# Designing a minibinder against a Clostridium OsmY homolog

The target is a Clostridium homolog of OsmY, the osmotically induced protein of E. coli.

Target sequence: MAFSDSSIQSSIKSYIHDSMNDTADDINVSTHDGCVLLSGCVNVLAEKIKAEEISKKVEGVKKVENDITISMDGSSSDKQLTDLLNDNLRNCSRHESFVGVTGKVNGGSALLLGEVDSQDDKESAVREATKTFGITNVVDTIKVR

Starting minibinder sequence: SYEFEFEDKNGTHVVYFDPDNFDQAIRFLENQLPELSEDDRERVEELIRRMREWAERVERERQ

The predicted pose of the binder on its target:
């Protein structure tokens, strides 16, 4: 079955609106020959990742190019961002699963270190890092015991 | 896409970096090494090796 570019684009916009609410207004979608281009500016890395995930699941999509930019807090130091990341890991609902996890931030890039009990815990820690303001890249070196 | 994944004995690892800037990602990781514990250093060094191998394969497959 063939899907037109306009139907693909409409489906993606609808799903982004349903899943991301207010953030959806900041994301632009264009489609040509089943190739989707995402653009715009969001607040955190998690929003950029989510938009791409939604787009890839739509029938007829052959490829997704993700040009969404992430708003930066230019006044925050590496230490402030490291503290923020680790505070978020300690204060989230799954904090007990992340006791063994530590983040280090340099230039907006976050390195996750330590150990967890399961792959699900590891993926959840990465997801929490992507929700942290000021983080534009995440590297996972967490060990699953 | 943005995501580089690989599996090893420690699980599935994810890197969210622009693939065109893997040199920047590797330099970021190398800069962390002196401050890491021995265990963390070994894991990060292994990740750096895998990222370099991946980058070399991508470069060879470039037309």
């Amino acid at each position: 079955m063939a899907f037109s570019d306009s139907s693909i684009q409409s489906s993606i916009k609808s799903y982004i609106h349903d899943s991301m609410n207010d953030t959806a207004d900041d994301i632009n979608v264009s489609t040509h020959d089943g190739c989707v281009l995402l653009s715009g500016c969001v607040n955190v890395l998690a929003e950029k990742i989510k938009a791409e995930e939604i787009s890839k699941k739509v029938e007829g999509v052959k490829k997704v190019e993700n040009d969404i930019t992430i708003s930066m807090d230019g006044s925050s130091s590496d230490k402030q961002l490291t503290d923020l990341l680790n505070d978020n890991l300690r204060n989230c609902s799954r904090h007990e699963s992340f006791v063994g996890v530590t983040g280090k931030v340099n230039g907006g890039s976050a390195l996750l270190l330590g150990e967890v009990d399961s792959q699900d815990d590891k993926e959840s820690a990465v997801r929490e890092a992507t929700k942290t303001f000021g983080i534009t890249n995440v590297v996972d070196t967490i060990k699953v015991r | 896409s943005y995501e580089f994944e690989f599996e090893d004995k420690n699980g599935t690892h994810v890197v969210y970096f622009d693939p065109d800037n893997f040199d920047q990602a590797i330099r970021f990781l190398e800069n962390q090494l002196p401050e890491l514990s021995e265990d963390d250093r070994e894991r990060v060094e292994e990740l750096i090796r895998r990222m370099r191998e991946w980058a070399e394969r991508v470069e060879r497959e470039r037309q």

Every structure and binding effect described here is a computed prediction, not an experimental measurement.

## Step 1

What happens when Phe17, in a loop of the starting design, is mutated to Val? Predicted affinity holds about level, and the starting design remains the current lead. Phe17 rests against the target's Ser109, Asn137 and Val139, while the smaller Val reaches only Asn137. The binder's Asp18 gains a backbone hydrogen bond to Asn137, and its Phe28 meets the target's Lys104. The ring at position 17 appears dispensable.

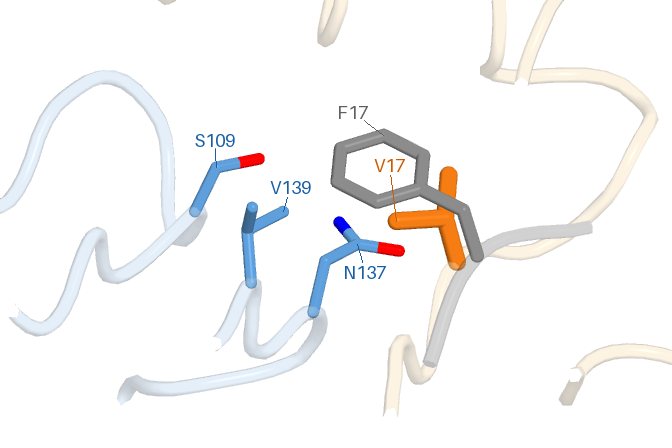
Phe17 to Val near the target's Ser109, Asn137 and Val139, with the old side chain gray, the new one orange and target residues blue. The close-ups each come from a single predicted structure, whose polar contacts are dashed; some don't hold up in repeat predictions, and the text doesn't count them.

## Step 2

How does the binder respond to His13 to Asp, in its second strand? Predicted affinity barely moves, so the lead is unchanged. His13 packs against the target's Lys122 and hydrogen bonds to it and to the backbone of Asp140. Asp forms a salt bridge with Lys122 but also brings its negative charge close to Asp140, and the two effects may cancel.

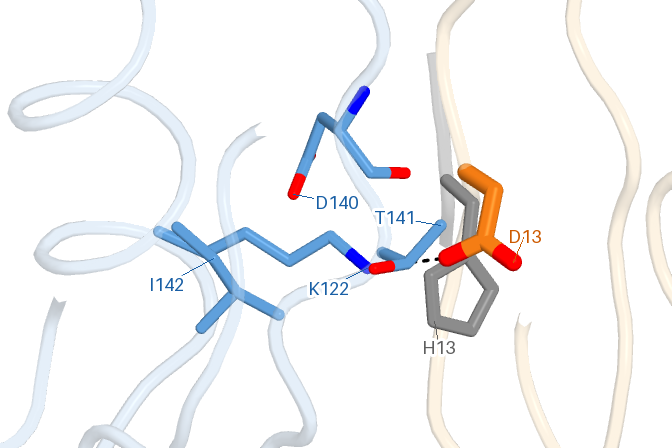
His13 to Asp, with the target's Lys122, Asp140 and Thr141.

## Step 3

What does Asp40 to Phe do in the binder's second helix? Predicted affinity falls sharply, and the mutation is dropped. Asp40 lies against the target's Leu113, which might seem a natural partner for a hydrophobic ring. Yet the mutant cannot be placed reliably on the target, perhaps because Phe is too bulky for this spot.

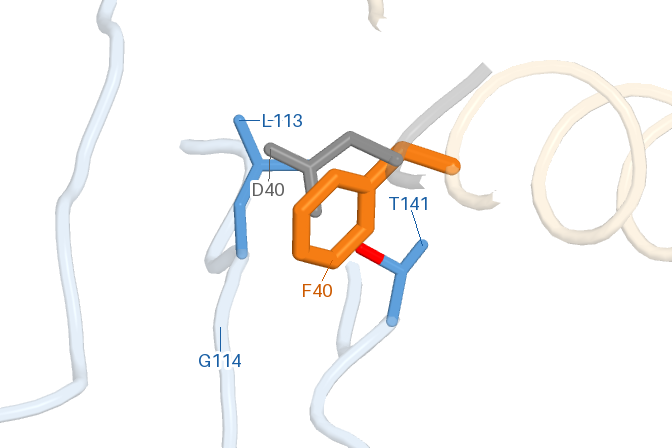
Asp40 to Phe beside the target's Leu113, Gly114 and Thr141.

## Step 4

What about a charge in the binder's loop, Phe17 to Glu? Predicted affinity is essentially unchanged, and the lead stands. Glu gives up the target's Ser109 and Val139 but packs against Asn137 and hydrogen bonds to it. Elsewhere, the binder's Val14 reaches the target's Val126, and its Arg43 bonds to the backbone of Gly114. Tolerance of a charge suggests that position 17 is partly exposed to water.

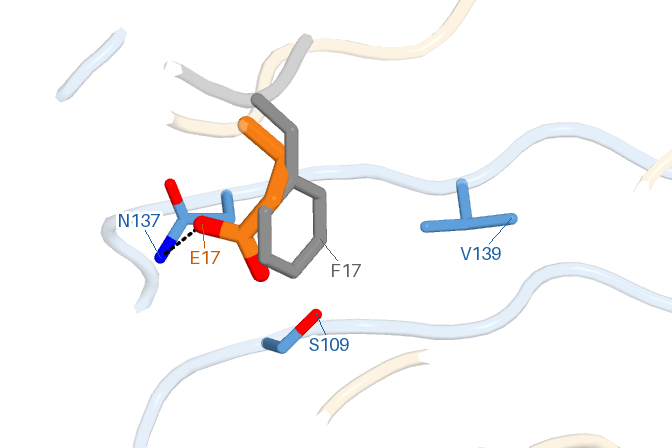
Phe17 to Glu, shown with the target's Ser109, Asn137 and Val139.

## Step 5

What follows from pairing Phe28 to Ile, in the binder's first helix, with Asp40 to Phe? Predicted affinity falls steeply, and neither is kept. In the lead, Phe28 covers the target's Asn106, Ser109, Ala110 and Leu111, but the double mutant has no dependable bound structure. Phe40 alone was already very costly, so this says little about Ile28.

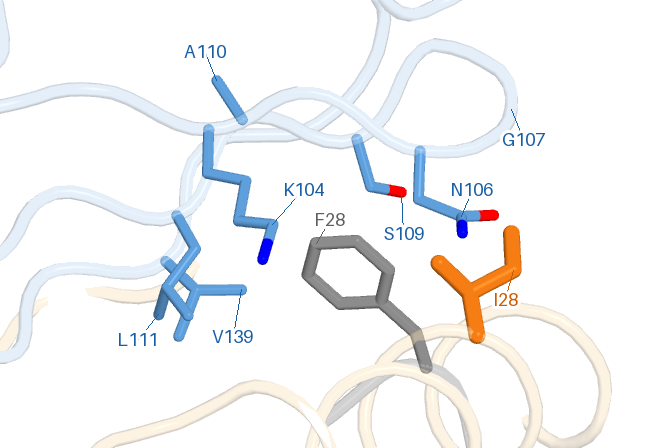
Phe28 to Ile among the target's Asn106, Ser109, Ala110 and Leu111.

## Step 6

How does Leu47 to Glu fare in the binder's second helix? Predicted affinity falls, and Leu stays. Leu47 packs against the target's Val139 and Thr141, whereas the Glu variant's position on the target is uncertain. A carboxylate is probably a poor substitute here, since burying it means stripping away its water.

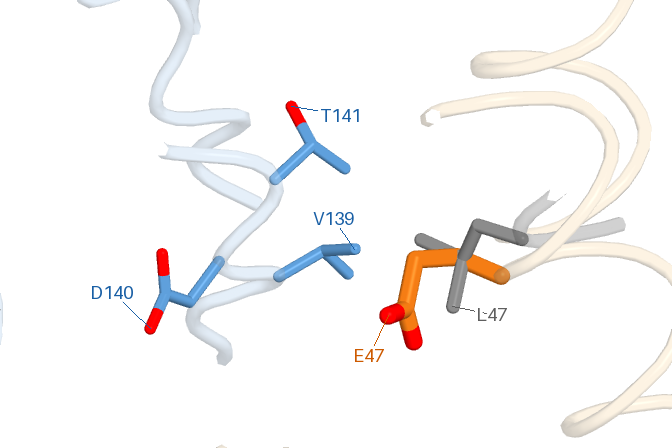
Leu47 to Glu next to the target's Val139, Asp140 and Thr141.

## Step 7

What comes of two conservative mutations in the binder's helices, Phe28 to Tyr and Val44 to Ile? Together they make predicted affinity fall, and both are discarded. Phe28 normally lies on the target's patch around Leu111, and Val44 against its Thr141. No trustworthy complex emerges to show whether the added hydroxyl, the added methyl group or both are responsible.

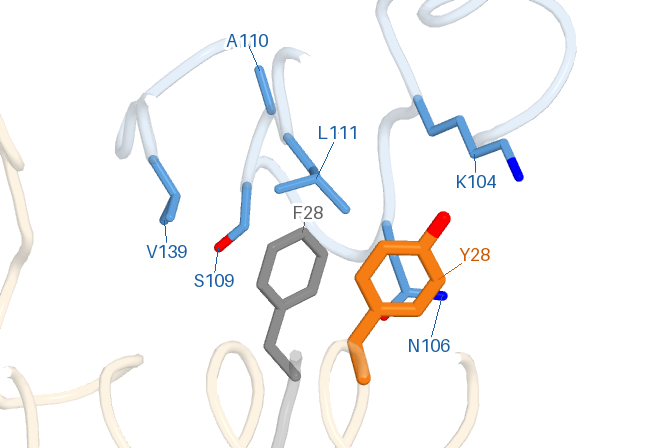
Phe28 to Tyr, with the target's Asn106, Ser109 and Leu111.

## Step 8

What if the binder takes Thr12 to His in its second strand and Leu36 to Arg in a loop? Predicted affinity falls, leaving the lead as it was. Thr12 makes backbone hydrogen bonds to the target's Gln119 and Lys122, and Leu36 leans on its Lys104 and Leu113. Arg could be repelled by Lys104, but the mutant's placement is unreliable and neither mutation is tested alone.

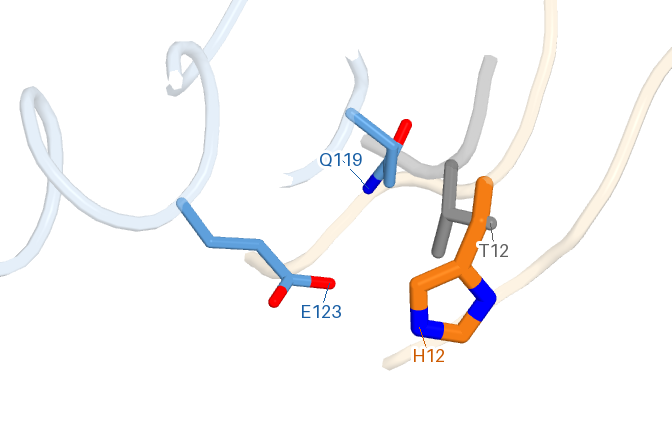
Thr12 to His near the target's Gln119 and Glu123.

## Step 9

What is the effect of Gln32 to Arg, in the binder's first helix? There is a large fall in predicted affinity, so Gln is retained. Gln32 packs against the target's Leu111, and with Arg the binder finds no convincing position. A long, positive side chain may sit badly between that hydrophobic residue and the target's nearby Lys104.

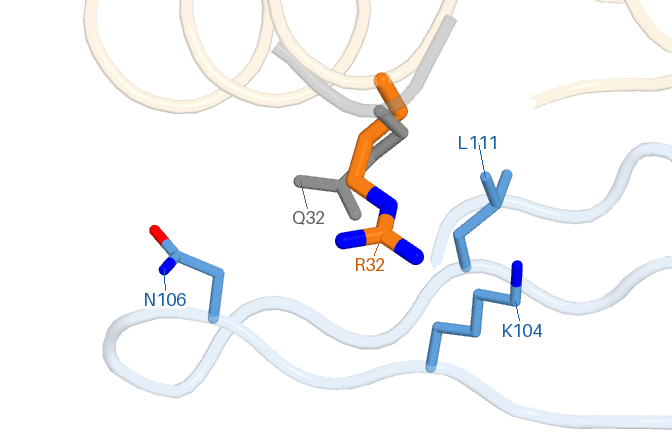
Gln32 to Arg beside the target's Lys104, Asn106 and Leu111.

## Step 10

How do Val14 to Ala, in the binder's second strand, and Phe17 to Leu work together? Predicted affinity falls, and the pair is set aside. Val14 shares a backbone hydrogen bond with the target's Asp140, while Ala lacks it and only grazes Val138. Leu17 keeps just Asn137, and the binder's Tyr16 loses the target's Thr130. Since position 17 accepted Val and Glu, Ala14 is the likelier cause, though it is not isolated.

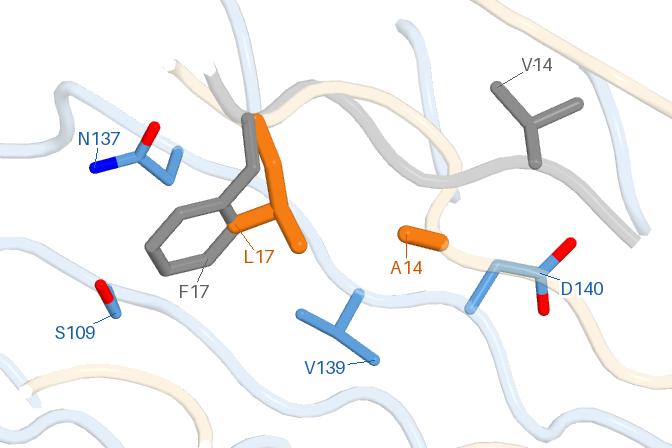
Phe17 to Leu and Val14 to Ala, with the target's Ser109, Asn137, Val139 and Asp140.

## Step 11

What does Asn10 to Leu bring to the loop before the binder's second strand? It brings a fall in predicted affinity and is not adopted. Like Asn, Leu packs on the target's Lys143 and makes a backbone hydrogen bond with Val144. The binder's Phe17 loses the target's Val139, but that was tolerated earlier, so the contacts do not explain the result.

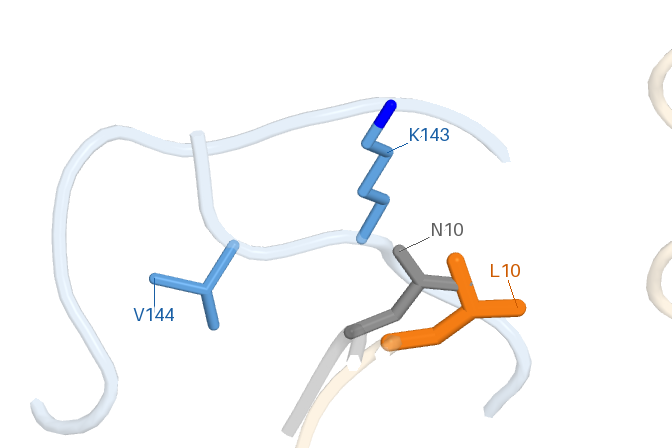
Asn10 to Leu by the target's Lys143 and Val144.

## Step 12

What happens with Tyr16 to Asp, in the binder's second strand? Predicted affinity falls a long way, and the lead keeps Tyr. Its ring packs against the target's Ile49, Val126 and Thr130, while its backbone pairs with Val138. The Asp variant has no credible bound structure, plausibly because a short, charged side chain cannot fill this largely hydrophobic site.

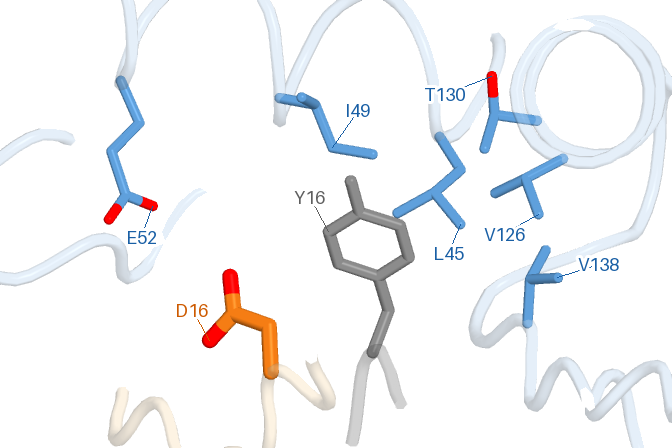
Tyr16 to Asp among the target's Ile49, Val126, Thr130 and Val138.

## Step 13

What about His13 to Arg together with Glu35 to Leu, in the binder's first helix? Predicted affinity falls, and neither goes forward. Arg puts a positive charge where His meets the target's Lys122, and Leu cannot make the salt bridge that Glu35 forms with its Lys104. Either could hurt, and the complex is too uncertain to separate them.

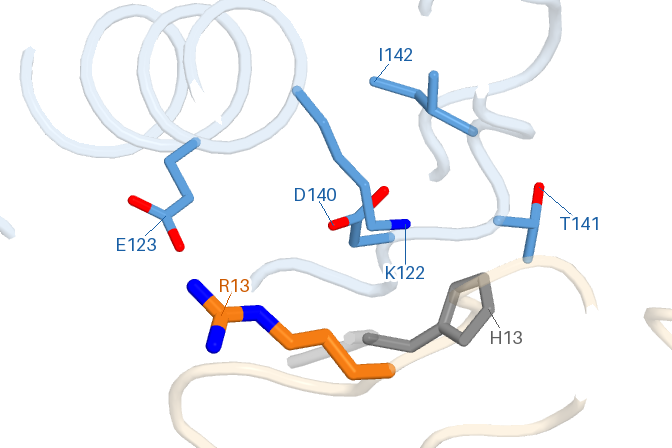
His13 to Arg, with the target's Lys122, Glu123 and Asp140.

## Step 14

How does the binder handle Tyr2 to Phe, near its N terminus, along with Phe28 to Met? Predicted affinity stays about the same, as does the lead. Tyr2 touches the target's Lys48, while Phe2 has no steady partner. Met28 retains only the target's Asn106, and the binder's Leu36 slips off Leu113. The contacts leave it unclear why these losses cost so little.

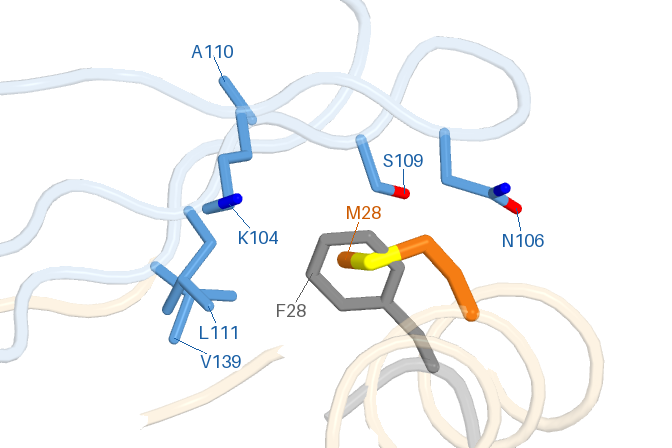
Phe28 to Met near the target's Asn106, Ser109 and Leu111.

## Step 15

What results from two aromatic swaps in the binder, Phe17 to Tyr and Phe28 to Trp? Predicted affinity rises sharply, and this design becomes the current lead. Tyr17 touches only the target's Asn137. Trp28 keeps Asn106, Ser109, Ala110 and Leu111 and extends to Val139, which position 17 has vacated. The binder's Val14 also gains the target's Val126, and its Arg43 bonds to the backbone of Gly114. The broad indole ring may cover this patch more fully, but the gain can be credited only to the pair.

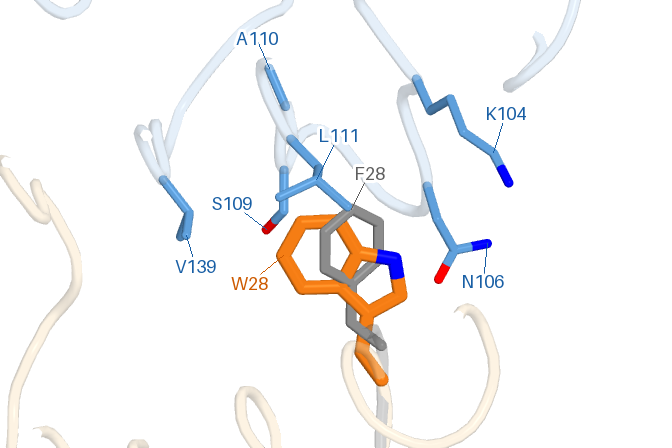
Phe28 to Trp over the target's Asn106, Ser109, Ala110, Leu111 and Val139.

## Step 16

With Trp28 in place, what does Tyr17 to Met do? Predicted affinity rises, making this the current lead. Met packs on the target's Asn137 just as Tyr did, so the contact changes lie elsewhere. The binder's Trp28 gains the target's Lys104, its Tyr2 trades Leu45 for Ile49 and Asn66, and its Ser1 loses hydrogen bonds to Glu52 and Lys56. Flexible Met might let the binder settle better, though the contacts give no clear reason.

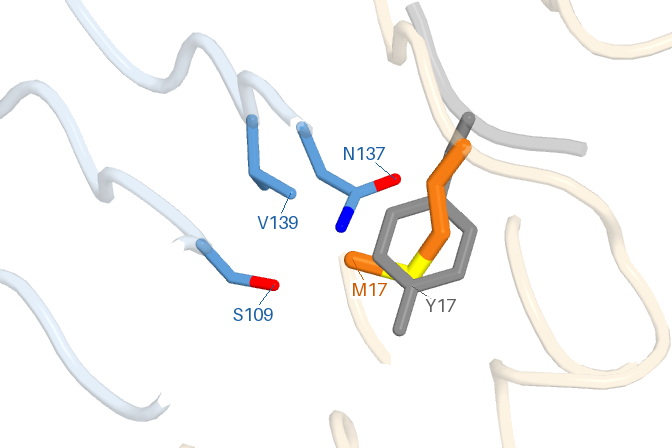
Tyr17 to Met beside the target's Ser109, Asn137 and Val139.

## Step 17

What happens when the lead's second strand takes Thr12 to Ile and His13 to Ser? Predicted affinity falls heavily, and both are rejected. Ile12 preserves the backbone hydrogen bond to the target's Gln119. Ser13 still hydrogen bonds to Lys122 and touches Asp140, but loses the packing on Lys122 and Thr141 and the bond to Asp140's backbone. Those losses may matter, yet the small Asp13 was tolerated earlier, so Ile12 could also be responsible.

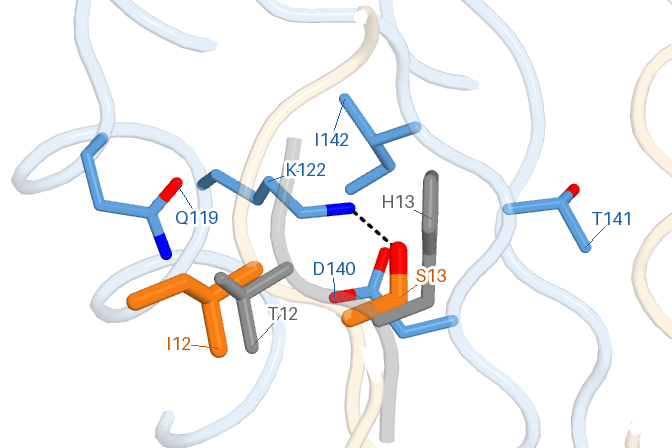
His13 to Ser and Thr12 to Ile, with the target's Gln119, Lys122, Asp140 and Thr141.

## Step 18

How do two loop mutations in the binder, Asn10 to Tyr and Asp18 to Glu, turn out? The fall in predicted affinity is large, and the lead is unchanged. Tyr10 keeps the contacts with the target's Lys143 and Val144. Asp18 only brushes the target's Asn137, whereas Glu makes a backbone hydrogen bond to it and a salt bridge with Lys48. However, the binder's Val14 loses Val126, and its Arg43 loses Gly114. As with Leu10, replacing Asn may strain the loop, but Glu18 cannot be ruled out.

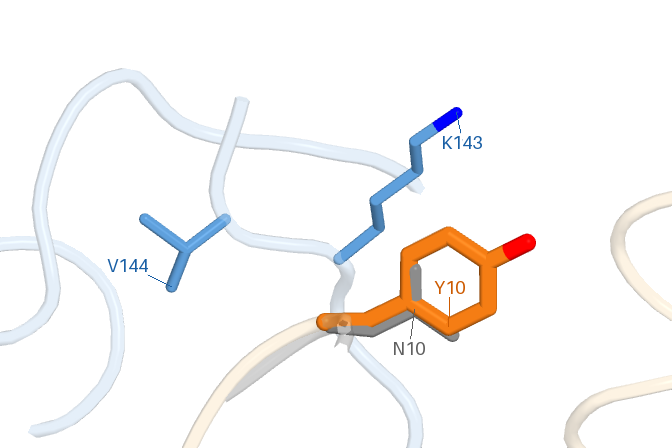
Asn10 to Tyr next to the target's Lys143 and Val144.

## The final design and the target's preferences

The best design overall comes from step 16. It carries Phe17 to Met and Phe28 to Trp, has a confidently modelled interface, and is predicted to bind far better than the starting design.

Final sequence: SYEFEFEDKNGTHVVYMDPDNFDQAIRWLENQLPELSEDDRERVEELIRRMREWAERVERERQ

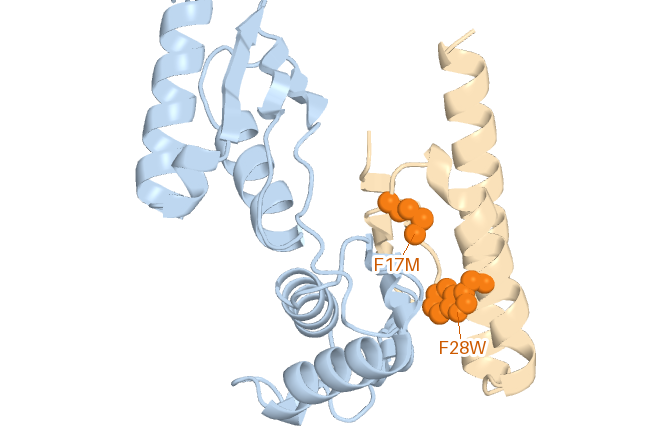
The whole final complex, with the target pale blue, the binder pale orange and the side chains that differ from the start as orange spheres.

The predictions favor a binder strand that pairs with the target's backbone, through Val14 to Asp140 and Tyr16 to Val138, with Tyr16's ring against Ile49, Val126 and Thr130. Nearby, they favor keeping the binder's Asn10 and Thr12, with His13 facing the target's Lys122. Asp13 was an even trade in the starting design.

On the helical side, they favor Trp28 across the target's stretch from Lys104 to Leu111, combined with Met17, in an otherwise fairly tolerant position. The binder's Leu47 supplies a hydrophobic partner for the target's Val139 and Thr141, Glu35 an acid for Lys104, and Arg43 hydrogen bonds to the backbone of Gly114 and Thr141.

The predictions argue against an acid at binder position 16 or 47, Arg at 32, Phe at 40 and, less firmly for want of an explanation, a large hydrophobic residue at 10. They also caution that a new salt bridge need not raise predicted affinity.